Nanobody mutants against a Paracoccaceae DNA-binding protein

The target was a DNA-binding protein from Paracoccaceae, possibly a single domain of it. Its site consisted of an extended loop and the neighbouring helices and strands.

Target sequence: MLLNLDEVLDHFAVQSVEGLRHDDLRKRLHVNSSTISLLLRTGIIASKRVRGPRTRYPQSRVSPQELDRFLARYLPLGLMAHALGTQAKHVAARLDKAEVWPIRLPEHCSKIYLHEEAAPIIAI

Starting nanobody: EVQLVESGGGLVQAGGSLRLSCAASGRTSGIYAMGWFRQAPGKERTFVARIGLRKGITYYADSVKGRFTISRDNAKNTVYLQMNSLKPEDTAIYYCAARDPGATLGRPYYWGQGTQVTVSS

Here is the predicted structure of the unmutated complex.
Amino acid sequence: MLLNLDEVLDHFAVQSVEGLRHDDLRKRLHVNSSTISLLLRTGIIASKRVRGPRTRYPQSRVSPQELDRFLARYLPLGLMAHALGTQAKHVAARLDKAEVWPIRLPEHCSKIYLHEEAAPIIAI
Amino acid sequence: EVQLVESGGGLVQAGGSLRLSCAASGRTSGIYAMGWFRQAPGKERTFVARIGLRKGITYYADSVKGRFTISRDNAKNTVYLQMNSLKPEDTAIYYCAARDPGATLGRPYYWGQGTQVTVSS
């Protein structure tokens, strides 16, 4: 009986390198790559640089607990729209009508709101 | 760069009223919302009320709805909190807060020094 080497390596890699990658964050938060890079670079989302079994270069990893901490303070526009099953422009218009505006980020970044300001308006 | 000065706190009997004021000075042209938070002894600071400075849209914590009214005087860069039907549970230091559009990640508010409100039985 022969062990599947690829399955063993993938199992070991999963156990050795845990946490959310850049692409995982982008998909979960519904923001663009530039925004994820900014959040990681500024330390707003705390991360660890780890070397995975499949790559020789360190990569950023974010724990689920750190992601929860971020979402306790911030709500990305795209995430709110996804949660409500509607378009980002409609959520933004509702927030603007309530005089709730995003935090200042570079123009090409996705819009992010303060949780305490946005959540009461959109009932999340 | 923005300074907030609260006034109007004091001691009042339950059922009474107080009016807090918060005057903003300095670089105020960018401030788009002001509000009030409060902190009871041994507890975390909690939201009370806010008002948008362009449209006047107000929002209140559930615990103060119907009793407190936030208002503004844009000509004076001043926000008021009218507190009616005060209860001992309203006893706290009341802090004025201002949100400007240039606020960055990590520090979204300017804060005042606080004014004490004490409601006796």
């Amino acid at each position: 009986m022969l062990l599947n080497l690829d399955e063993v390596l993938d199992h070991f890699a999963v156990q050795s390198v845990e946490g959310l990658r850049h692409d995982d964050l982008r998909k979960r938060l519904h923001v663009n790559s530039s925004t994820i890079s900014l959040l990681l670079r500024t330390g707003i989302i705390a991360s660890k640089r780890v070397r995975g079994p499949r790559t020789r270069y360190p990569q950023s990893r974010v724990s689920p607990q750190e992601l929860d901490r971020f979402l306790a303070r911030y709500l990305p526009l795209g995430l709110m729209a996804h949660a409500l099953g509607t378009q980002a422009k409609h959520v933004a218009a509702r927030l603007d009508k309530a005089e709730v505006w995003p935090i200042r980020l570079p123009e090409h970044c996705s819009k992010i709101y303060l949780h305490e300001e946005a959540a009461p308006i959109i009932a999340i | 760069e923005v300074q907030l000065v609260e006034s109007g706190g004091g001691l009042v009997q339950a059922g009474g009223s107080l009016r807090l004021s918060c005057a903003a000075s300095g670089r105020t042209s960018g401030i788009y919302a002001m509000g009030w938070f409060r902190q009871a002894p041994g507890k975390e600071r909690t939201f009370v009320a806010r008002i948008g400075l362009r449209k006047g849209i107000t929002y209140y914590a559930d615990s103060v709805k119907g009793r407190f009214t936030i208002s503004r005087d844009n000509a004076k860069n001043t926000v008021y909190l009218q507190m009616n039907s005060l209860k001992p549970e309203d006893t706290a230091i009341y802090y004025c807060a201002a949100r400007d559009p240039g606020a960055t990640l990590g520090r979204p508010y300017y804060w005042g020094q606080g004014t004490q409100v004490t409601v006796s039985s």

The structures and binding outcomes here were all computed, and none was measured. Numbering runs sequentially along each chain, without an antibody scheme.

At the start, the nanobody's CDR2 gripped target E99 through backbone hydrogen bonds, and its Y32 rested on target W101. CDR3 covered target I44, Y74, I103, L105 and L114 and reached E116 and E117. All mutations were in the nanobody, and each mutant was built on and compared with the current lead.

The first mutant was R54->K + P108->E. R54 in CDR2 had a backbone hydrogen bond to target E99, and P108 in CDR3 lay against target L114. Predicted affinity increased, and both mutations were kept. K54 preserved the backbone bond, while E108 formed a salt bridge with target R73, hydrogen-bonded to Y74 and packed against Y74, I103 and L114. These contacts suggested E108 as the main contributor, though it was not tested alone.

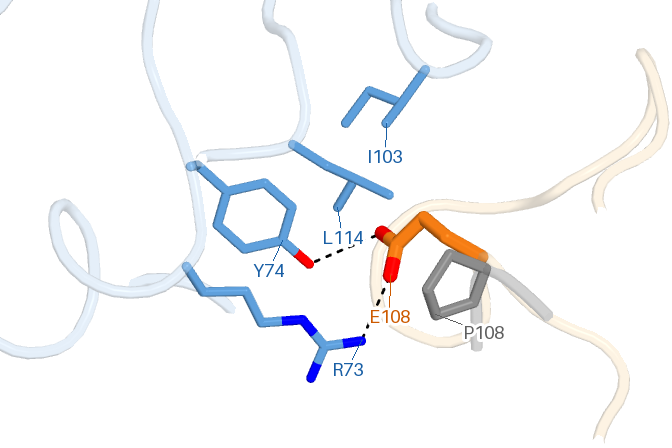
P108->E with target R73, Y74, I103 and L114, showing the old side chain in gray, the new in orange and target residues in blue. Dashes in these pictures mark polar contacts in a single prediction; the description keeps to bonds found in a majority of the models.

P101->K + A103->L changed two CDR3 residues that only grazed target R104. Computed binding went up, and this became the current lead. K101 lay against target W101, and L103 made a backbone-to-backbone hydrogen bond with target R104. Removing proline may have let the loop settle closer.

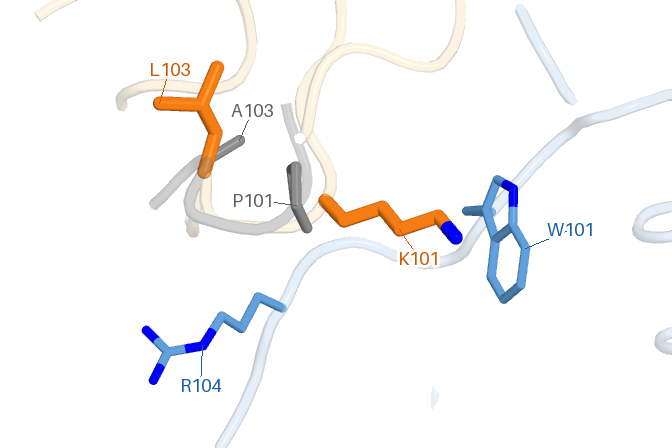
P101->K + A103->L with target W101 and R104.

In R50->S + L103->Y, the CDR2 arginine had been bonded to the backbone of target E99 and salt-bridged to E117, while L103 held its backbone bond to target R104. Predicted affinity fell sharply. No reliable complex emerged, so losing a positive charge beside target glutamates was only a possible cause.

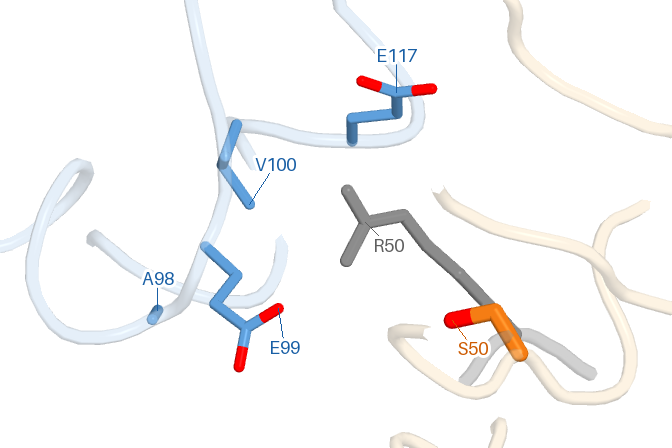
R50->S with target A98, E99, V100 and E117.

G102->N + E108->M replaced a glycine that skimmed target R104 and the glutamate paired with target R73 and Y74. The pair was predicted to be very damaging. N102 hydrogen-bonded to target R104, but M108 retained only the packing on target L114. Methionine cannot form a salt bridge, which probably accounted for part of the drop.

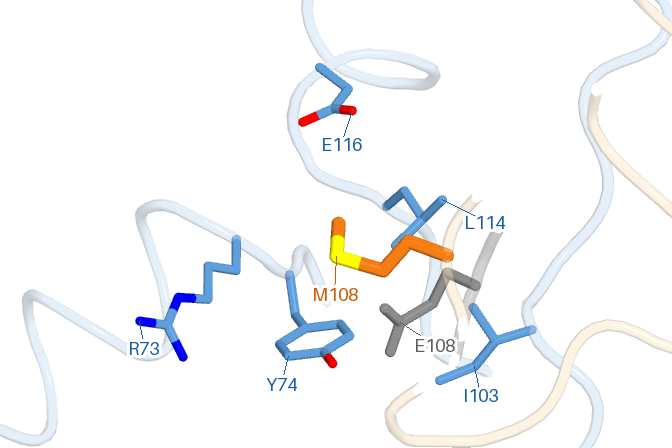
E108->M with target R73, Y74, I103, L114 and E116.

G102->L altered that glycine near target R104 on its own. It was predicted to be tolerated, with about the same binding, and was not carried forward. Leucine hardly reached R104 either, so it apparently had little to pack against.

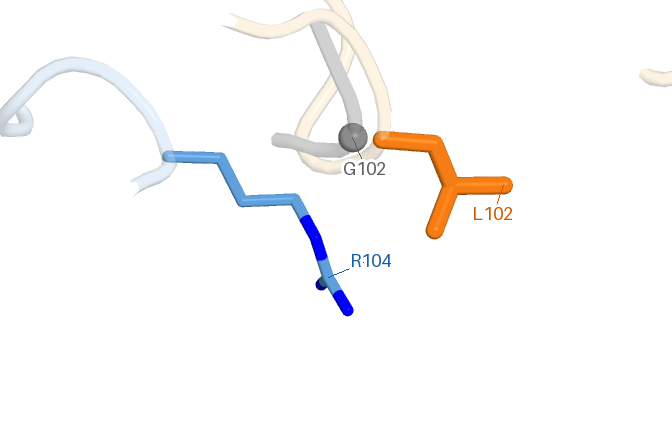
G102->L with target R104.

G102->P + T104->S combined the same lightly contacting position with a threonine that hydrogen-bonded to the backbone of target R104. Computed binding went far down. The complex could not be modelled with confidence. Proline might have distorted CDR3, but its effect could not be separated from the serine's.

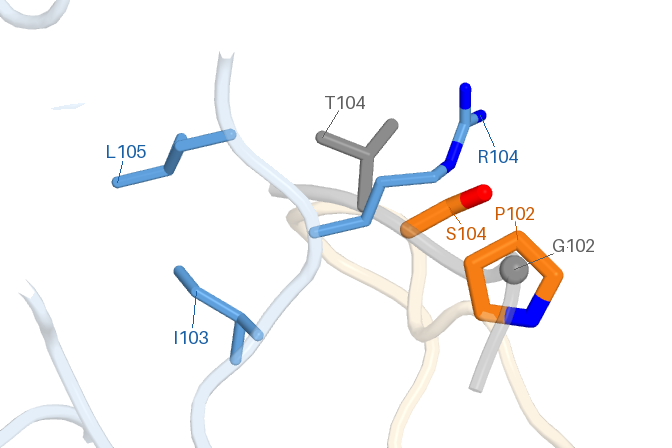
G102->P + T104->S with target I103, R104 and L105.

I57->V shortened a CDR2 residue that lay against target E99 and bonded to it through the backbone. Predicted affinity was higher, and valine was adopted. V57 kept both contacts and also packed against target A98, so the smaller branch may have fitted the loop more closely. In CDR3, K101 left target W101 and took over from L103 in making a backbone bond to target R104.

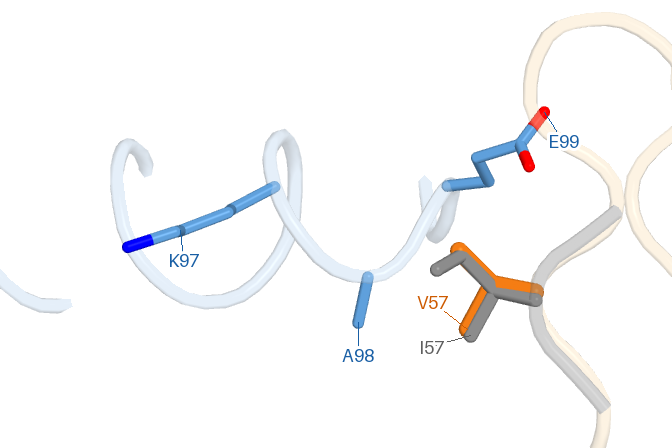
I57->V with target K97, A98 and E99.

R50->E + E108->F changed the arginine, by then only brushing target V100, E117 and I121, and the glutamate that bridged to target R73. This was predicted to diminish binding greatly. No dependable binding mode was found. Plausibly, E50 was repelled by the target's glutamates while F108 gave up the charge pairing.

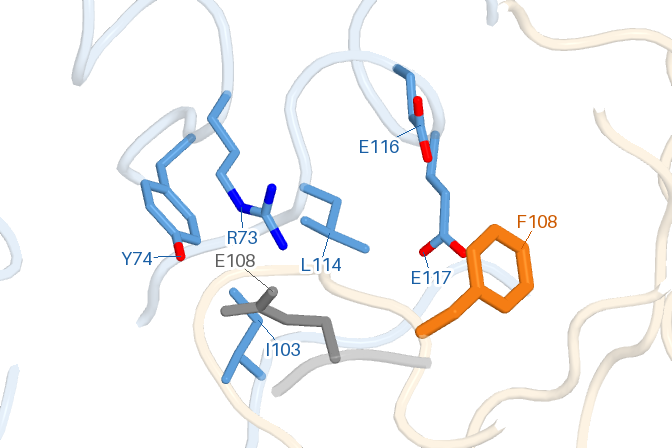
E108->F, laid onto the earlier design's pose, with target R73, Y74, I103, L114, E116 and E117.

L105->E put a charge in place of the CDR3 leucine nestled among target L39, I44, Y74, I103 and L105. Predicted affinity decreased steeply. The glutamate touched only target T42, I44 and L105, and neighbouring G102 and T104 lost their hydrogen bonds to target R104. Placing a carboxylate in this hydrophobic patch was probably costly.

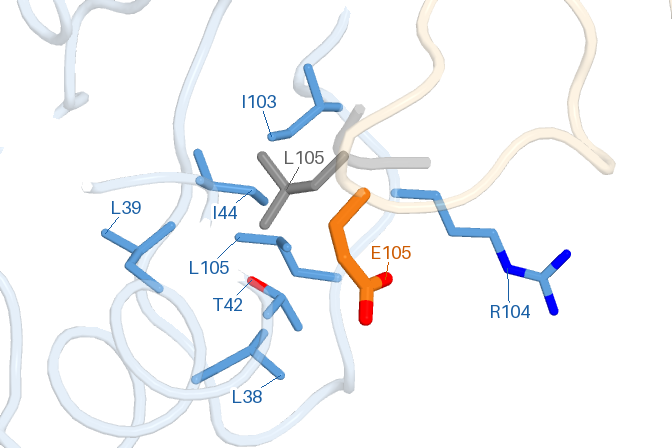
L105->E with target L38, L39, T42, I44, I103, R104 and L105.

In K101->P + G106->F, the lysine had a backbone bond to target R104, and the glycine sat loosely by target I44 and Y74. Computed binding was much weaker. P101 lost that bond, and although F106 packed against target I44, nanobody T104, L105 and E108 each gave up a contact. The ring may have displaced the loop, with proline possibly adding strain.

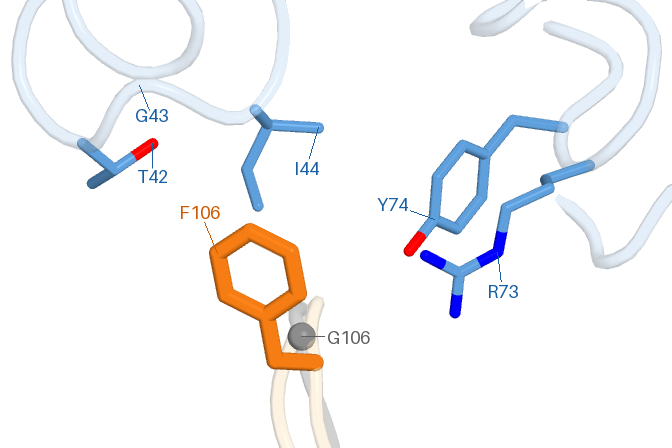
G106->F with target T42, G43, I44, R73 and Y74.

T104->L + L105->Y replaced the threonine bonded to target R104's backbone and the leucine in the hydrophobic patch. Predicted affinity was lower. L104 merely packed against R104. Y105 made a backbone bond to R104 and touched target L38, T42, I44 and L105, but no longer L39, Y74 or I103. Tyrosine may have been too large to sit where leucine had.

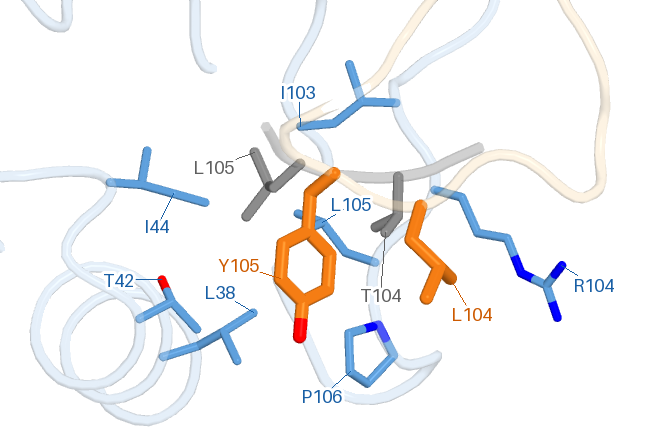
T104->L + L105->Y with target L38, T42, I44, I103, R104, L105 and P106.

E108->R + Y109->W changed the partner of target R73 and a CDR3 tyrosine that lay on target L114 and hydrogen-bonded to E116. The combination was predicted to be highly damaging. R108 made only slight contact with target L114, and W109 packed against target E116 and E117 without the hydrogen bond. Reversing the charge next to R73 was a likely contributor.

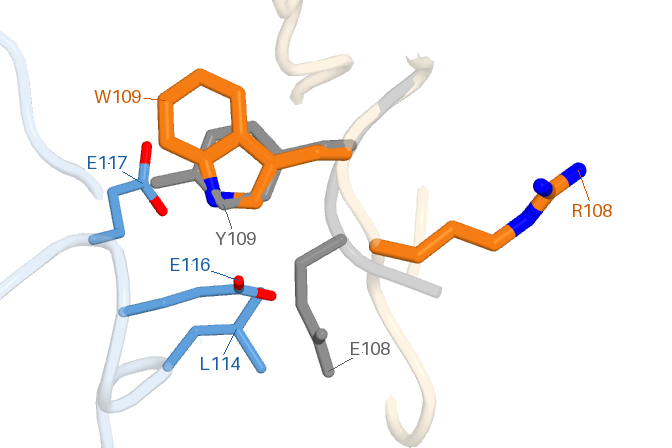
E108->R + Y109->W, with the old binder laid onto the new pose, beside target L114, E116 and E117.

R50->Y + T104->E replaced the arginine loosely facing target E117 and the threonine bonded to target R104's backbone. Computed binding dropped a long way. Y50 packed against E117 and E104 salt-bridged to R104, but nanobody G56 and V57 lost their backbone bonds to target E99. The new bridge apparently could not offset a loosened CDR2 grip.

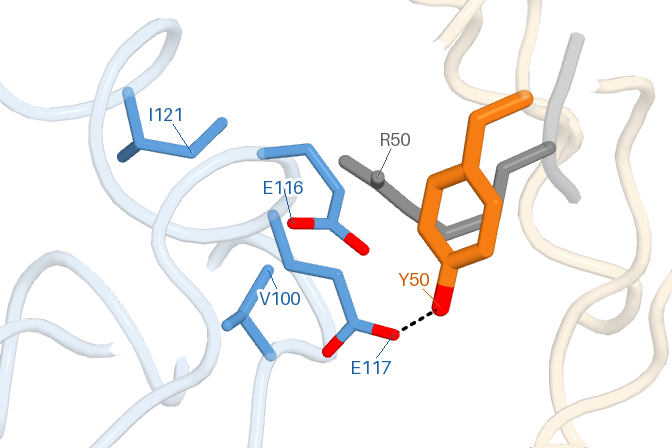
R50->Y with target V100, E116, E117 and I121.

R50->Q alone tested the arginine and its faint contacts with target V100, E117 and I121. Predicted affinity was far lower. Q50 scarcely reached target E117, and K101 lost its bond to target R104. The direct contacts did little to explain so large an effect. Longer-range attraction to the target's glutamates would fit, since every R50 replacement removed the positive charge.

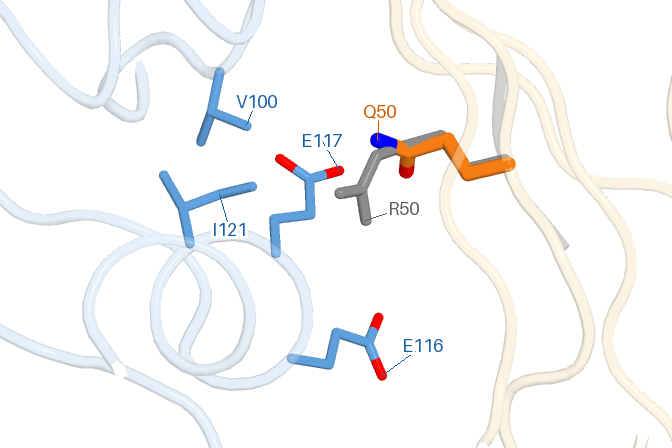
R50->Q with target V100, E116, E117 and I121.

K55->R + Y109->R changed a CDR2 lysine that packed and backbone-bonded with target E99, and the tyrosine on target L114 and E116. The pair was predicted to boost binding and became the current lead. R55 kept the E99 contacts and added a salt bridge to target D96 and a hydrogen bond to its backbone. R109 bridged to target E116 and E117, and R50 also paired with E116. Both new arginines seemed to suit these acidic surroundings, though neither was tested separately.

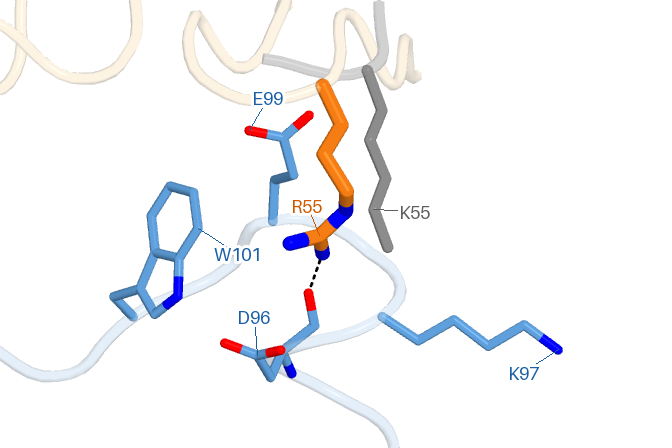
K55->R with target D96, K97, E99 and W101.

G52->R + R55->H replaced a CDR2 glycine just touching target E99 and the arginine holding target D96 and E99. Computed binding went down heavily. No trustworthy complex was obtained. R52 may have crowded the loop, and the shorter, mostly neutral histidine would be a poor partner for D96.

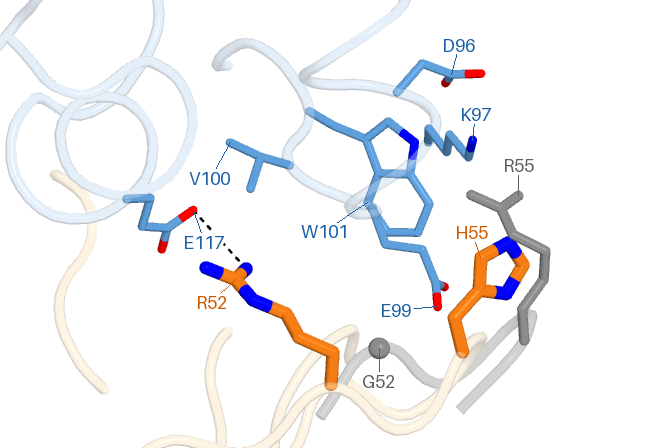
G52->R + R55->H with target D96, K97, E99, V100, W101 and E117.

The best design carried R54->K + K55->R + I57->V + P101->K + A103->L + P108->E + Y109->R. Its predicted affinity was far higher than the starting nanobody's, and its interface was modelled with confidence.

Final nanobody: EVQLVESGGGLVQAGGSLRLSCAASGRTSGIYAMGWFRQAPGKERTFVARIGLKRGVTYYADSVKGRFTISRDNAKNTVYLQMNSLKPEDTAIYYCAARDKGLTLGRERYWGQGTQVTVSS

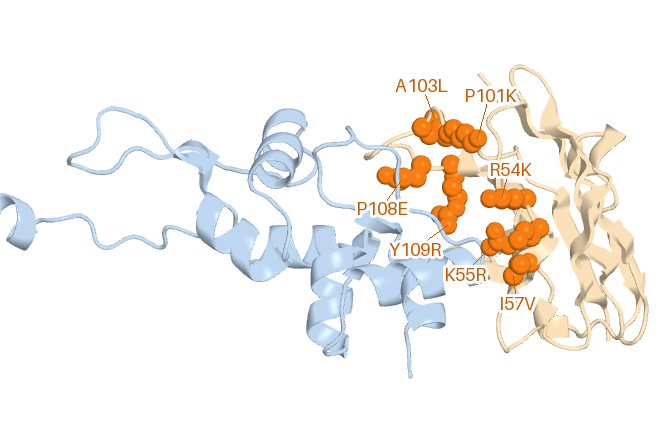
The whole final complex, with the target pale blue, the nanobody pale orange and side chains that differ from the start as orange spheres.

Overall, the predictions favored matching charges around a hydrophobic anchor. Nanobody R50, R99 and R109 faced target E116 and E117, R55 paired with target D96, and E108 paired with target R73. Leucine at nanobody position 105 best suited the patch of target I44, Y74, I103 and L105. Backbone bonds from nanobody residues 54 to 57 held target E99, with valine preferred to isoleucine at 57, while T104 bonded to the backbone of target R104. The predictions argued against removing the positive charge at 50 or putting an acid at 105. Mutants that replaced E108 or T104, enlarged G52 or G106, or put proline at 101 or 102 also had lower predicted affinity, although those mutations were only tested in pairs.